# Fitting a helical minibinder to a DsrE/DsrF family protein

A surface that mixes exposed hydrophobic groups with acids and bases poses a chemical problem: a binder must cover the nonpolar patches while compensating the polar groups it strips of water. Such a site, built from strands, helices and loops, was presented by the target, an intracellular sulfur oxidation protein of the DsrE/DsrF family from Acidobacteriota.

Target sequence: MTRRNWMLSLCTSLLIPAGLLAQTAAPAAAPTIPANRILIHVYSDKPADWQGAVTKANDYMSSAKPGTTLVEILATGDGLKLVDKDNPMQAEVMGSLNKDVSFVACHASMKTHNMGIEQLHSGVGTVPSGGKEMAQRKAEGWTMLEDKTPAAK

Starting 67-residue minibinder: EFLSDEELLRIFENSPDPEEELRRLRRAMVQYMKRHPGDGDDDNYRAWQQRRDIERVYDEFMERLQR

Predicted starting complex, target first:
Amino acid sequence: MTRRNWMLSLCTSLLIPAGLLAQTAAPAAAPTIPANRILIHVYSDKPADWQGAVTKANDYMSSAKPGTTLVEILATGDGLKLVDKDNPMQAEVMGSLNKDVSFVACHASMKTHNMGIEQLHSGVGTVPSGGKEMAQRKAEGWTMLEDKTPAAK
Amino acid sequence: EFLSDEELLRIFENSPDPEEELRRLRRAMVQYMKRHPGDGDDDNYRAWQQRRDIERVYDEFMERLQR
């Protein structure tokens, strides 16, 4: 006997209840609580995009969120330049770190960009994979933002 | 230095202000990284992992409280 497959894939489901097709989407009220958990993905090589991401993070931290607002800036690819200790914005990065904004660099991106740990701004952490970090934060219900679509190559 | 999930949960359970404890623990990891600038991947990675564990355990704790 070879395989028993090929027949299972197609026999299903012509029984779609037609009544459900008239249903408008249920209100997506579930996570309407103010976004207390924000990830900002930084991957642009433009200083204006870096400034926008840091400003956005600071605005979330300074708005009246009396509970625990958590903001994480995840740097991948060209966005690693933001968290380079020699970046002209290092004082703004330090200022945001002092406001409890978390900065994390994708270690896989650091390897492909020949960026050693010694080049990271003090206080910046690492994760093995930025893609996995984003998937985990999304699964945890974090609001996922980006700095900008990369302009080009 | 670094705490397990159970130790973190115990800290939050015993704190009269778990939100302040969350902030204190997260700041402690930032201070750790400032005092141990990354001359090796492990120092930065472990401090970040601990900060991440602190956040996750806090959220689990707060969910229990809110029923």

All structures and binding effects described here were computed, not measured. Each mutant was made from the running best, initially the starting design, and replaced it only if it ranked higher.

## 1. R26P and M33V

Predicted effect on affinity, R26P with M33V: detrimental. In binder helix 2, Arg26 had rested on target Leu70 and hydrogen-bonded to Ser102 and the Asp100 backbone, while binder Met33 covered target Gly123. The mutant could not be placed reliably. Proline cannot donate those bonds and tends to disrupt helices, although valine may also have contributed.

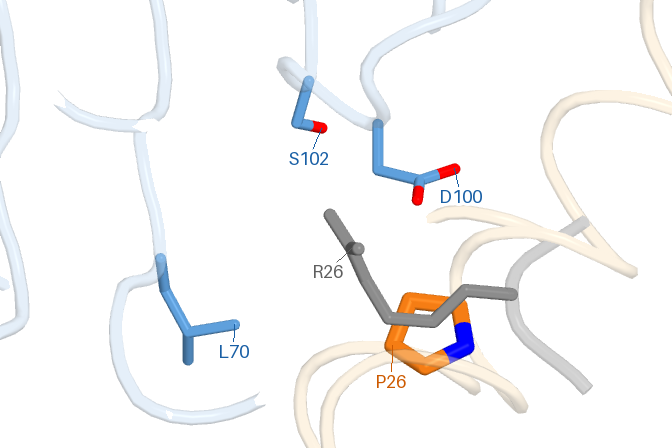
R26P near target Leu70, Asp100 and Ser102, with the old side chain gray, the new one orange and target residues blue. In every panel, a dashed line is a polar contact in that particular model; the discussion ignores those that don't recur across predictions.

## 2. Y45R and R51Q

Relative to the running best, Y45R with R51Q made the modelled interaction much weaker. In binder helix 3, Tyr45 had lain against target Val127 and Pro128, and binder Arg51 had hydrogen-bonded to target Ser102. No dependable complex emerged. Placing a charge on a nonpolar patch was a plausible cost, inseparable here from that of shortening residue 51.

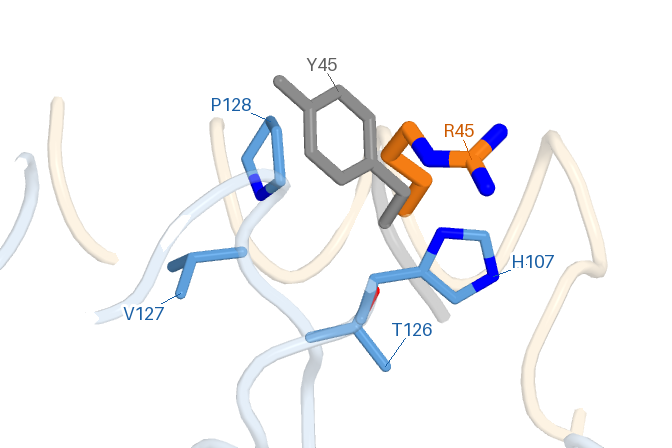
Y45R overlaid on the earlier pose, near target Val127 and Pro128.

## 3. R27Q and M33E

The R27Q and M33E substitutions greatly reduced predicted affinity and left the binding geometry uncertain. Neutral glutamine could not reproduce the salt bridge from binder Arg27 to target Asp100. Glutamate may also have been costly to desolvate where binder Met33 had met target Gly123.

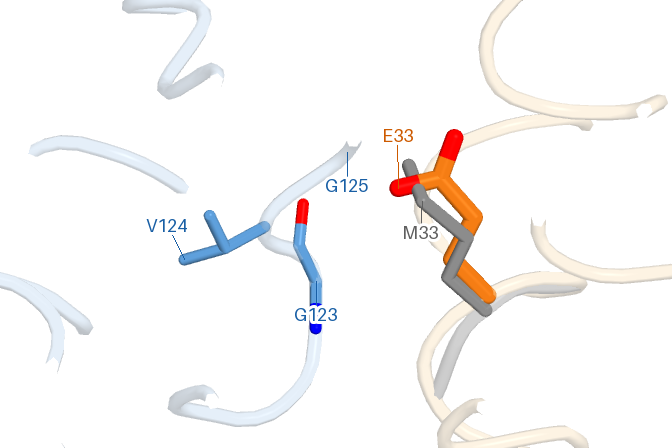
M33E overlaid on the earlier pose, beside target Gly123, Val124 and Gly125.

## 4. E19D and E55K

Expected effect on affinity, E19D with E55K: strongly detrimental. Binder Glu19 had only grazed the target's Pro66–Thr68 loop, whereas Glu55 in helix 3 had contacted target Leu70 and paired with Arg137. Repulsion between lysine and that arginine seemed the likelier cause, but no reliable structure supported the inference.

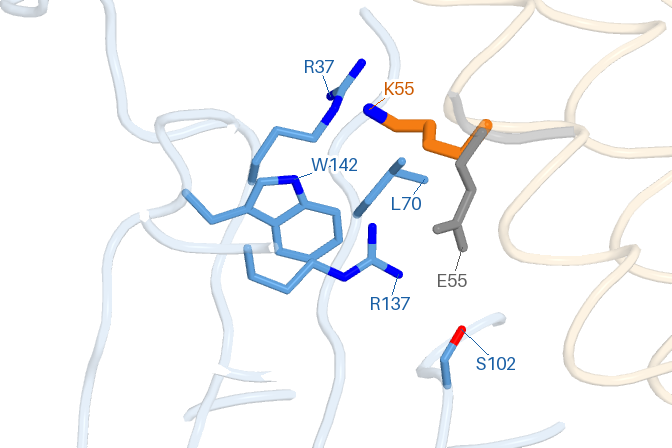
E55K overlaid on the earlier pose, near target Arg37, Leu70 and Arg137.

## 5. R27A and N44L

Relative to the running best, R27A with N44L made the computed interaction far weaker, with no well-defined docking. Alanine removed the binder charge that had paired with target Asp100. Leucine replaced binder Asn44, which had leaned on target Ile117 from helix 3. Any hydrophobic gain there was apparently insufficient, and leucine itself may have fitted poorly.

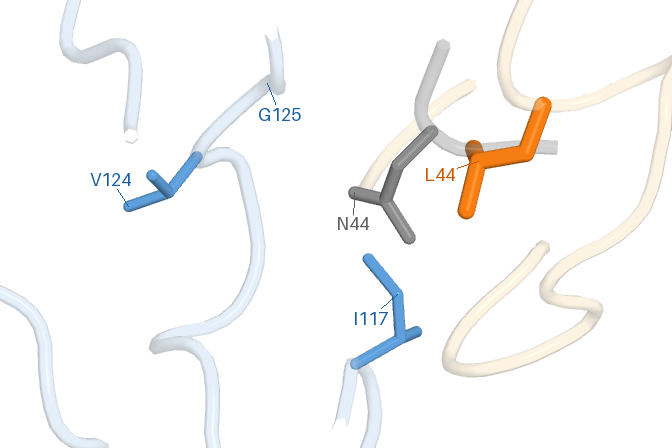
N44L overlaid on the earlier pose, near target Ile117, Val124 and Gly125.

## 6. R52E and Y58V

The R52E and Y58V substitutions sharply reduced predicted affinity. Binder Arg52, in helix 3, had formed salt bridges with target Glu133 and Glu140 and a hydrogen bond with Gln136. Binder Tyr58 had scarcely reached target Arg37. The mutant's placement was uncertain, but an acid facing other acids offered the simplest explanation.

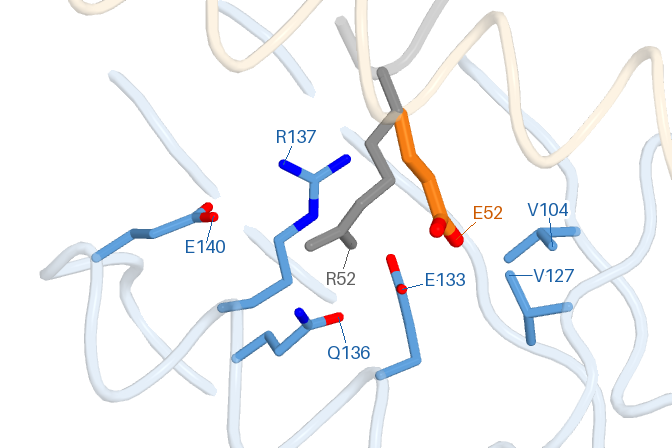
R52E overlaid on the earlier pose, facing target Glu133, Gln136 and Glu140.

## 7. R51D and R52N

Predicted effect on affinity, R51D with R52N: severely detrimental. The binder lost the arginines that had reached target Ser102, Glu133 and Glu140, and no convincing complex remained. The replacements probably lacked the length, and at position 52 the charge, to maintain that network.

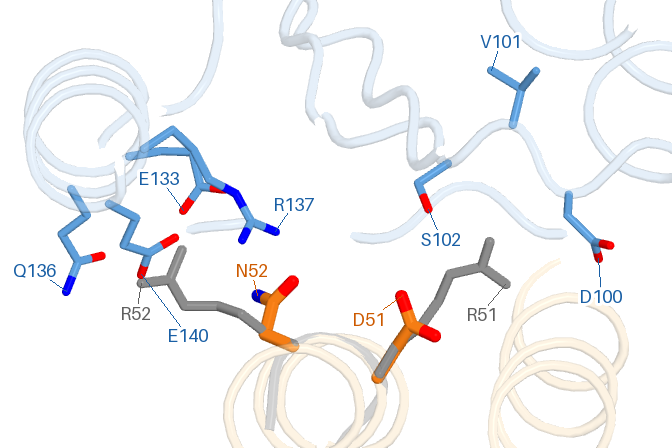
R51D and R52N overlaid on the earlier pose, near target Ser102, Glu133 and Glu140.

## 8. K34M

Relative to the running best, K34M made the modelled interaction neither appreciably stronger nor weaker. In helix 2, binder Lys34 had hydrogen-bonded to target Asn98; methionine instead settled against target Met94, Ser122 and Gly123. Binder Asn44 also gained contact with target Gly125 and a hydrogen bond to the Val124 backbone. Gains and losses apparently balanced, and the starting design was retained.

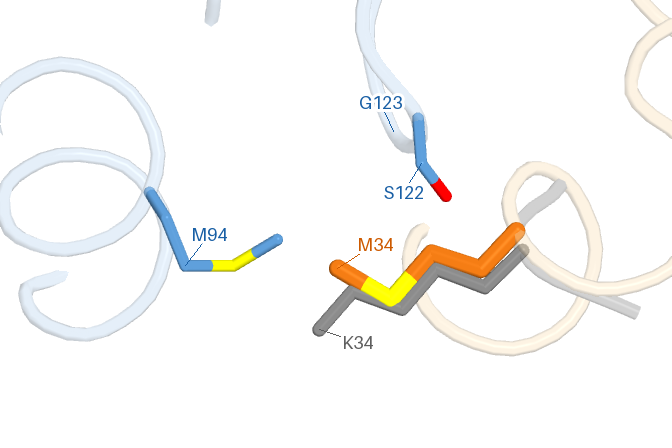
K34M near target Met94, Ser122 and Gly123, with the old binder overlaid on the new pose.

## 9. M33Y and D41A

The M33Y and D41A substitutions greatly reduced expected affinity, leaving no trustworthy arrangement. Alanine could not supply the hydrogen bond from binder Asp41, in helix 3, to target His107, and tyrosine may have crowded target Gly123. Either could have been responsible.

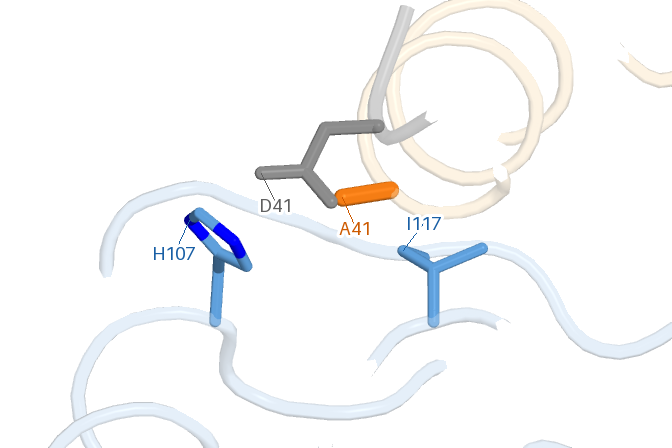
D41A overlaid on the earlier pose, near target His107 and Ile117.

## 10. L22H and R23G

Computed effect on affinity, L22H with R23G: detrimental. Binder Leu22 and Arg23 had merely brushed target Leu70 and Asp100, respectively, so lost contacts explained little, and the mutant's orientation was unresolved. Glycine may have loosened helix 2, or polar histidine may have suited its nonpolar neighbor poorly.

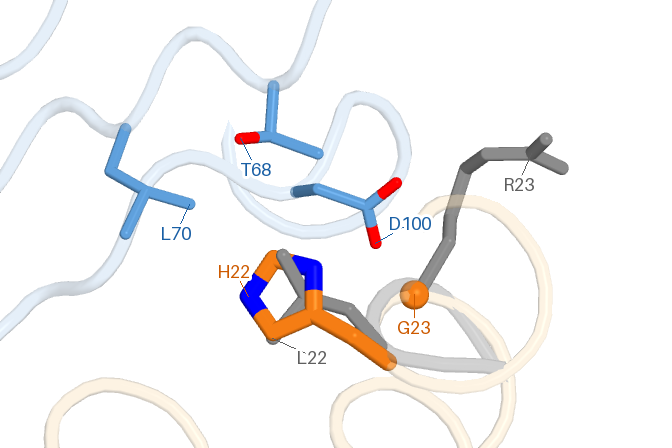
L22H and R23G overlaid on the earlier pose, near target Thr68, Leu70 and Asp100.

## 11. L22F

Relative to the running best, L22F made the predicted interaction stronger. Binder Phe22 pressed against target Leu70, which leucine had hardly reached, suggesting that the larger ring filled a hydrophobic gap. Binder Lys34 also gained contact with target Ser122, and binder Asn44 hydrogen-bonded to the backbone of target Val124. This mutant became the running best.

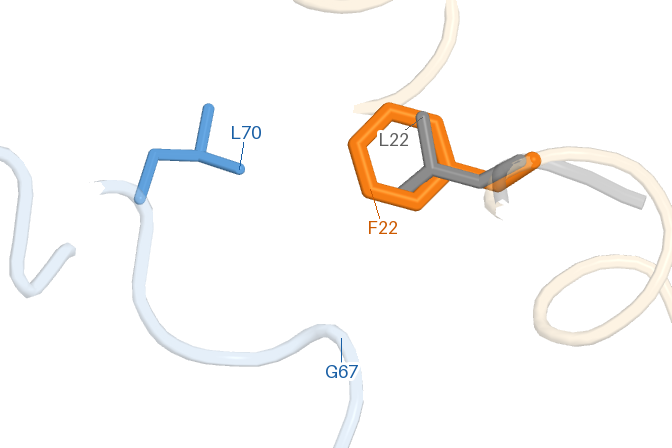
L22F near target Gly67 and Leu70, with the old binder overlaid on the new pose.

## 12. F22W and D59H

The F22W and D59H substitutions sharply reduced modelled affinity, and the binder could not be positioned with confidence. Tryptophan may have been too bulky beside target Leu70. Histidine also removed the acid through which binder Asp59, in helix 3, had paired with target Arg37, so a size limit at position 22 remained unproven.

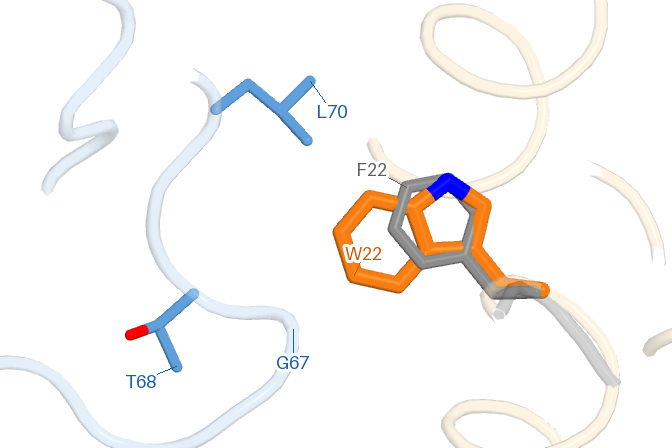
F22W overlaid on the earlier pose, near target Gly67, Thr68 and Leu70.

## 13. W48F

Predicted effect on affinity, W48F: detrimental. From helix 3, binder Trp48 had spanned target strand residues Glu72, Ser102, Val104 and Val127. Phenylalanine kept the valines and reached Glu133 but gave up Glu72 and Ser102. Target Ser102 also lost its hydrogen bond to binder Arg26, though it gained packing from binder Arg51. The smaller ring apparently covered this surface less well.

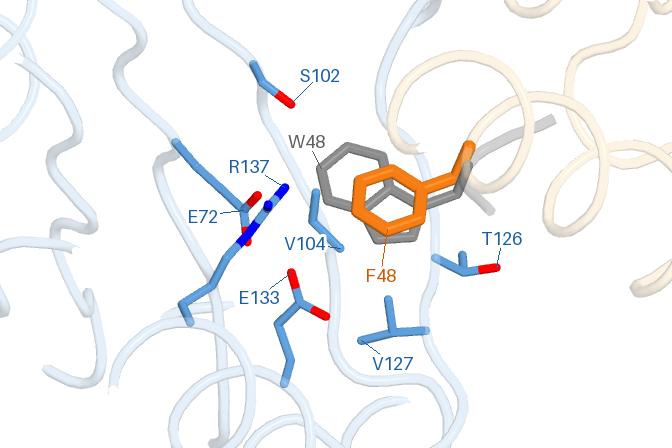
W48F among target Glu72, Ser102, Val104, Val127 and Glu133.

## 14. W48K

Relative to the running best, W48K made the computed interaction far weaker, with no credible binding mode. A flexible, charged side chain was presumably a poor cover for target Val104 and Val127. Together with the milder loss from phenylalanine, this suggested that both ring size and hydrophobicity mattered.

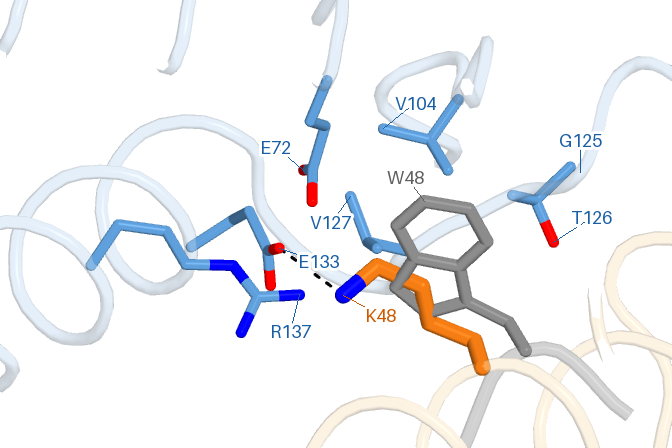
W48K near target Glu72, Val104 and Val127.

## 15. K34M and P37H

The K34M and P37H substitutions enhanced predicted affinity. Binder Met34 added target Met94 and Gly123 to the Ser122 contact made by lysine. In the adjoining binder loop, Pro37 had only skimmed target Ile117, whereas histidine lay against Glu118 and Ser122 and hydrogen-bonded to the Leu120 backbone.

These gains apparently outweighed the loss of binder Arg26's bond to the target Asp100 backbone and binder Tyr45's contact with target Val127. The earlier neutrality of K34M pointed toward histidine or cooperation within the pair, although that test lacked Phe22. Both substitutions were carried forward.

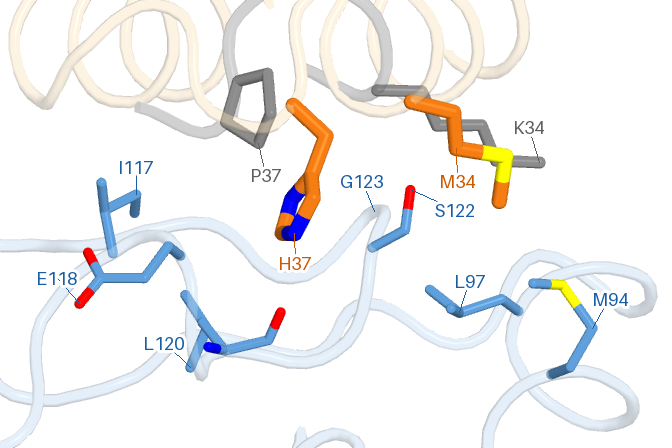
K34M and P37H near target Met94, Glu118, Leu120 and Ser122.

## 16. E19R and M62Q

Expected effect on affinity, E19R with M62Q: beneficial. Binder Glu19, in helix 2, had contacted target Gly67. Arginine extended along Lys65, Pro66 and Gly67 and hydrogen-bonded to the Pro66 backbone, despite the nearby positive charge of Lys65. Binder Phe22 also reached target Gly67. Binder position 62 made no persistent target contact before or after, so arginine was the likelier contributor, though it was not tested alone. Both substitutions entered the running best.

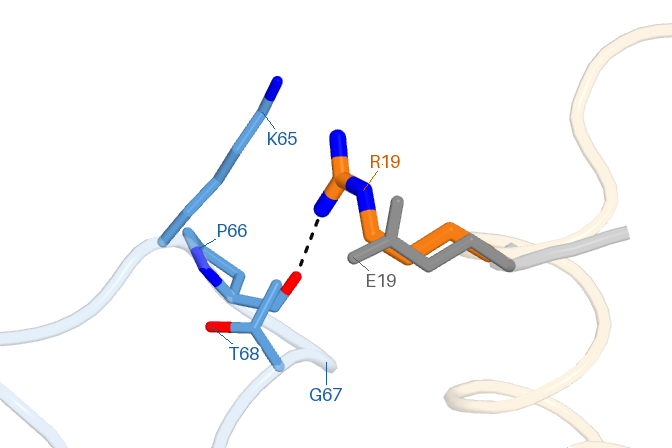
E19R beside target Lys65, Pro66, Gly67 and Thr68.

## 17. R23M and R35E

Relative to the running best, R23M with R35E made the modelled interaction weaker. Binder Met23 touched target Pro66 and Gly67 as arginine had, and binder position 35 had no lasting target partner in either form. Binder Arg26, Asp41 and Tyr45 even regained interactions, so the contacts did not explain the decline.

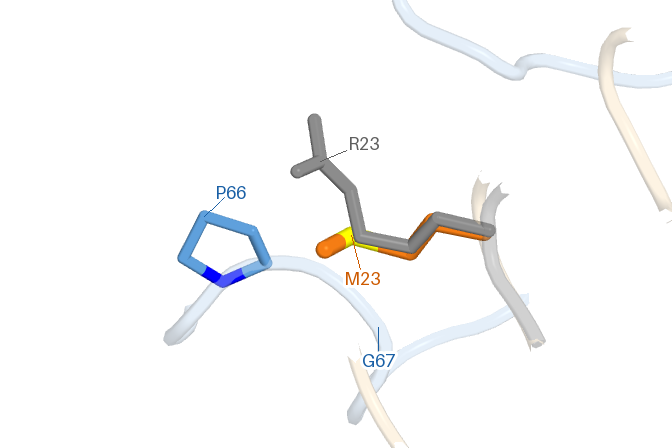
R23M near target Pro66 and Gly67, with the old binder overlaid on the new pose.

## 18. R52E

The R52E substitution greatly reduced predicted affinity. Made alone this time, it sufficed to leave the complex poorly defined. Salt bridges to target Glu133 and Glu140 presumably gave way to repulsion, for which any attraction to nearby target Arg137 did not compensate.

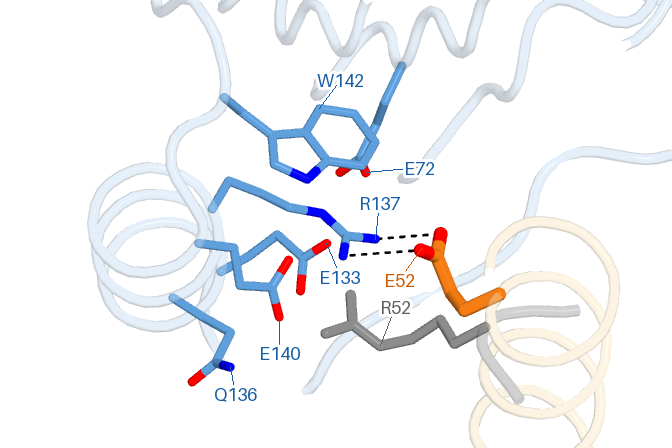
R52E among target Glu133, Gln136, Arg137 and Glu140.

## 19. M34L and H37P

Computed effect on affinity, M34L with H37P: strongly detrimental. Binder Leu34 preserved methionine's contacts with target Met94, Ser122 and Gly123. Binder Pro37, however, lost histidine's contact with target Glu118 and its hydrogen bond to the Leu120 backbone, and only grazed Ser122. This implicated the loss of histidine without excluding a cost from leucine.

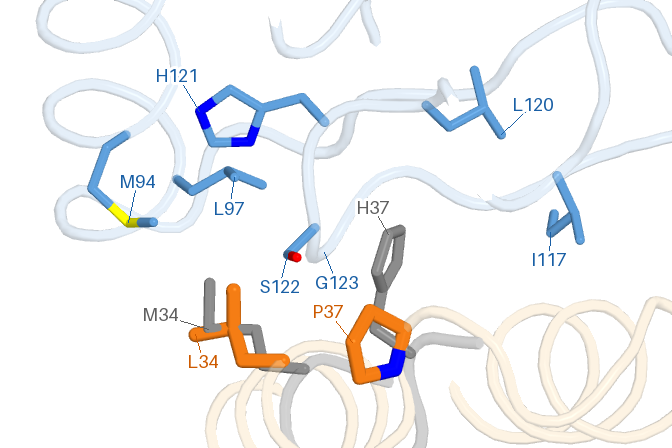
M34L and H37P near target Met94, Leu120, Ser122 and Gly123.

## The final design and the target's preferences

Mutant 16 was the overall best. It carried E19R, L22F, K34M, P37H and M62Q, ranked far above the starting design and had a confidently predicted interface.

Final sequence: EFLSDEELLRIFENSPDPREEFRRLRRAMVQYMMRHHGDGDDDNYRAWQQRRDIERVYDEFQERLQR

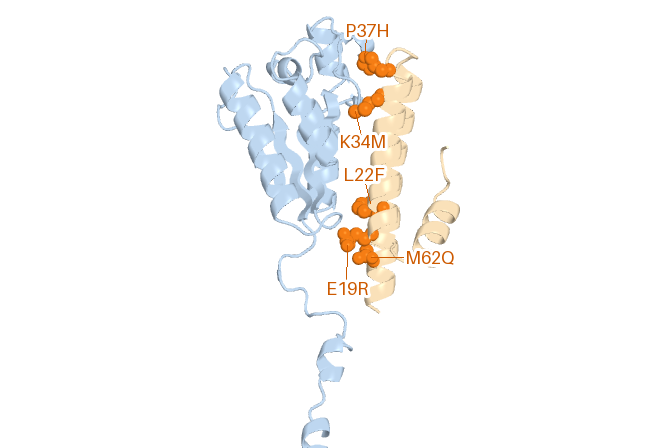
The final complex, with the target pale blue, the binder pale orange and side chains that differ from the start as orange spheres.

The predictions most clearly favored a broad aromatic side chain at binder position 48, with tryptophan covering target Val104 and Val127, and a long cation at 52, with arginine meeting target Glu133 and Glu140. They also favored phenylalanine at 22 against target Leu70. Paired substitutions supported side chains able to hydrogen-bond to the target's loop backbones, namely binder Arg19 and His37, the latter accompanied by nonpolar Met34.

Less directly, the predictions favored retaining binder Arg27, Glu55 and Asp59 opposite target Asp100, Arg137 and Arg37, respectively. The same held for hydrogen bonding by binder Arg26, Asp41, Asn44 and Arg51, and for packing by binder Met33 and Tyr45. They disfavored a smaller or charged residue at 48 and an acid at 52. More tentatively, they weighed against breaking the other salt bridges, placing proline or glycine within helix 2, and returning proline to position 37.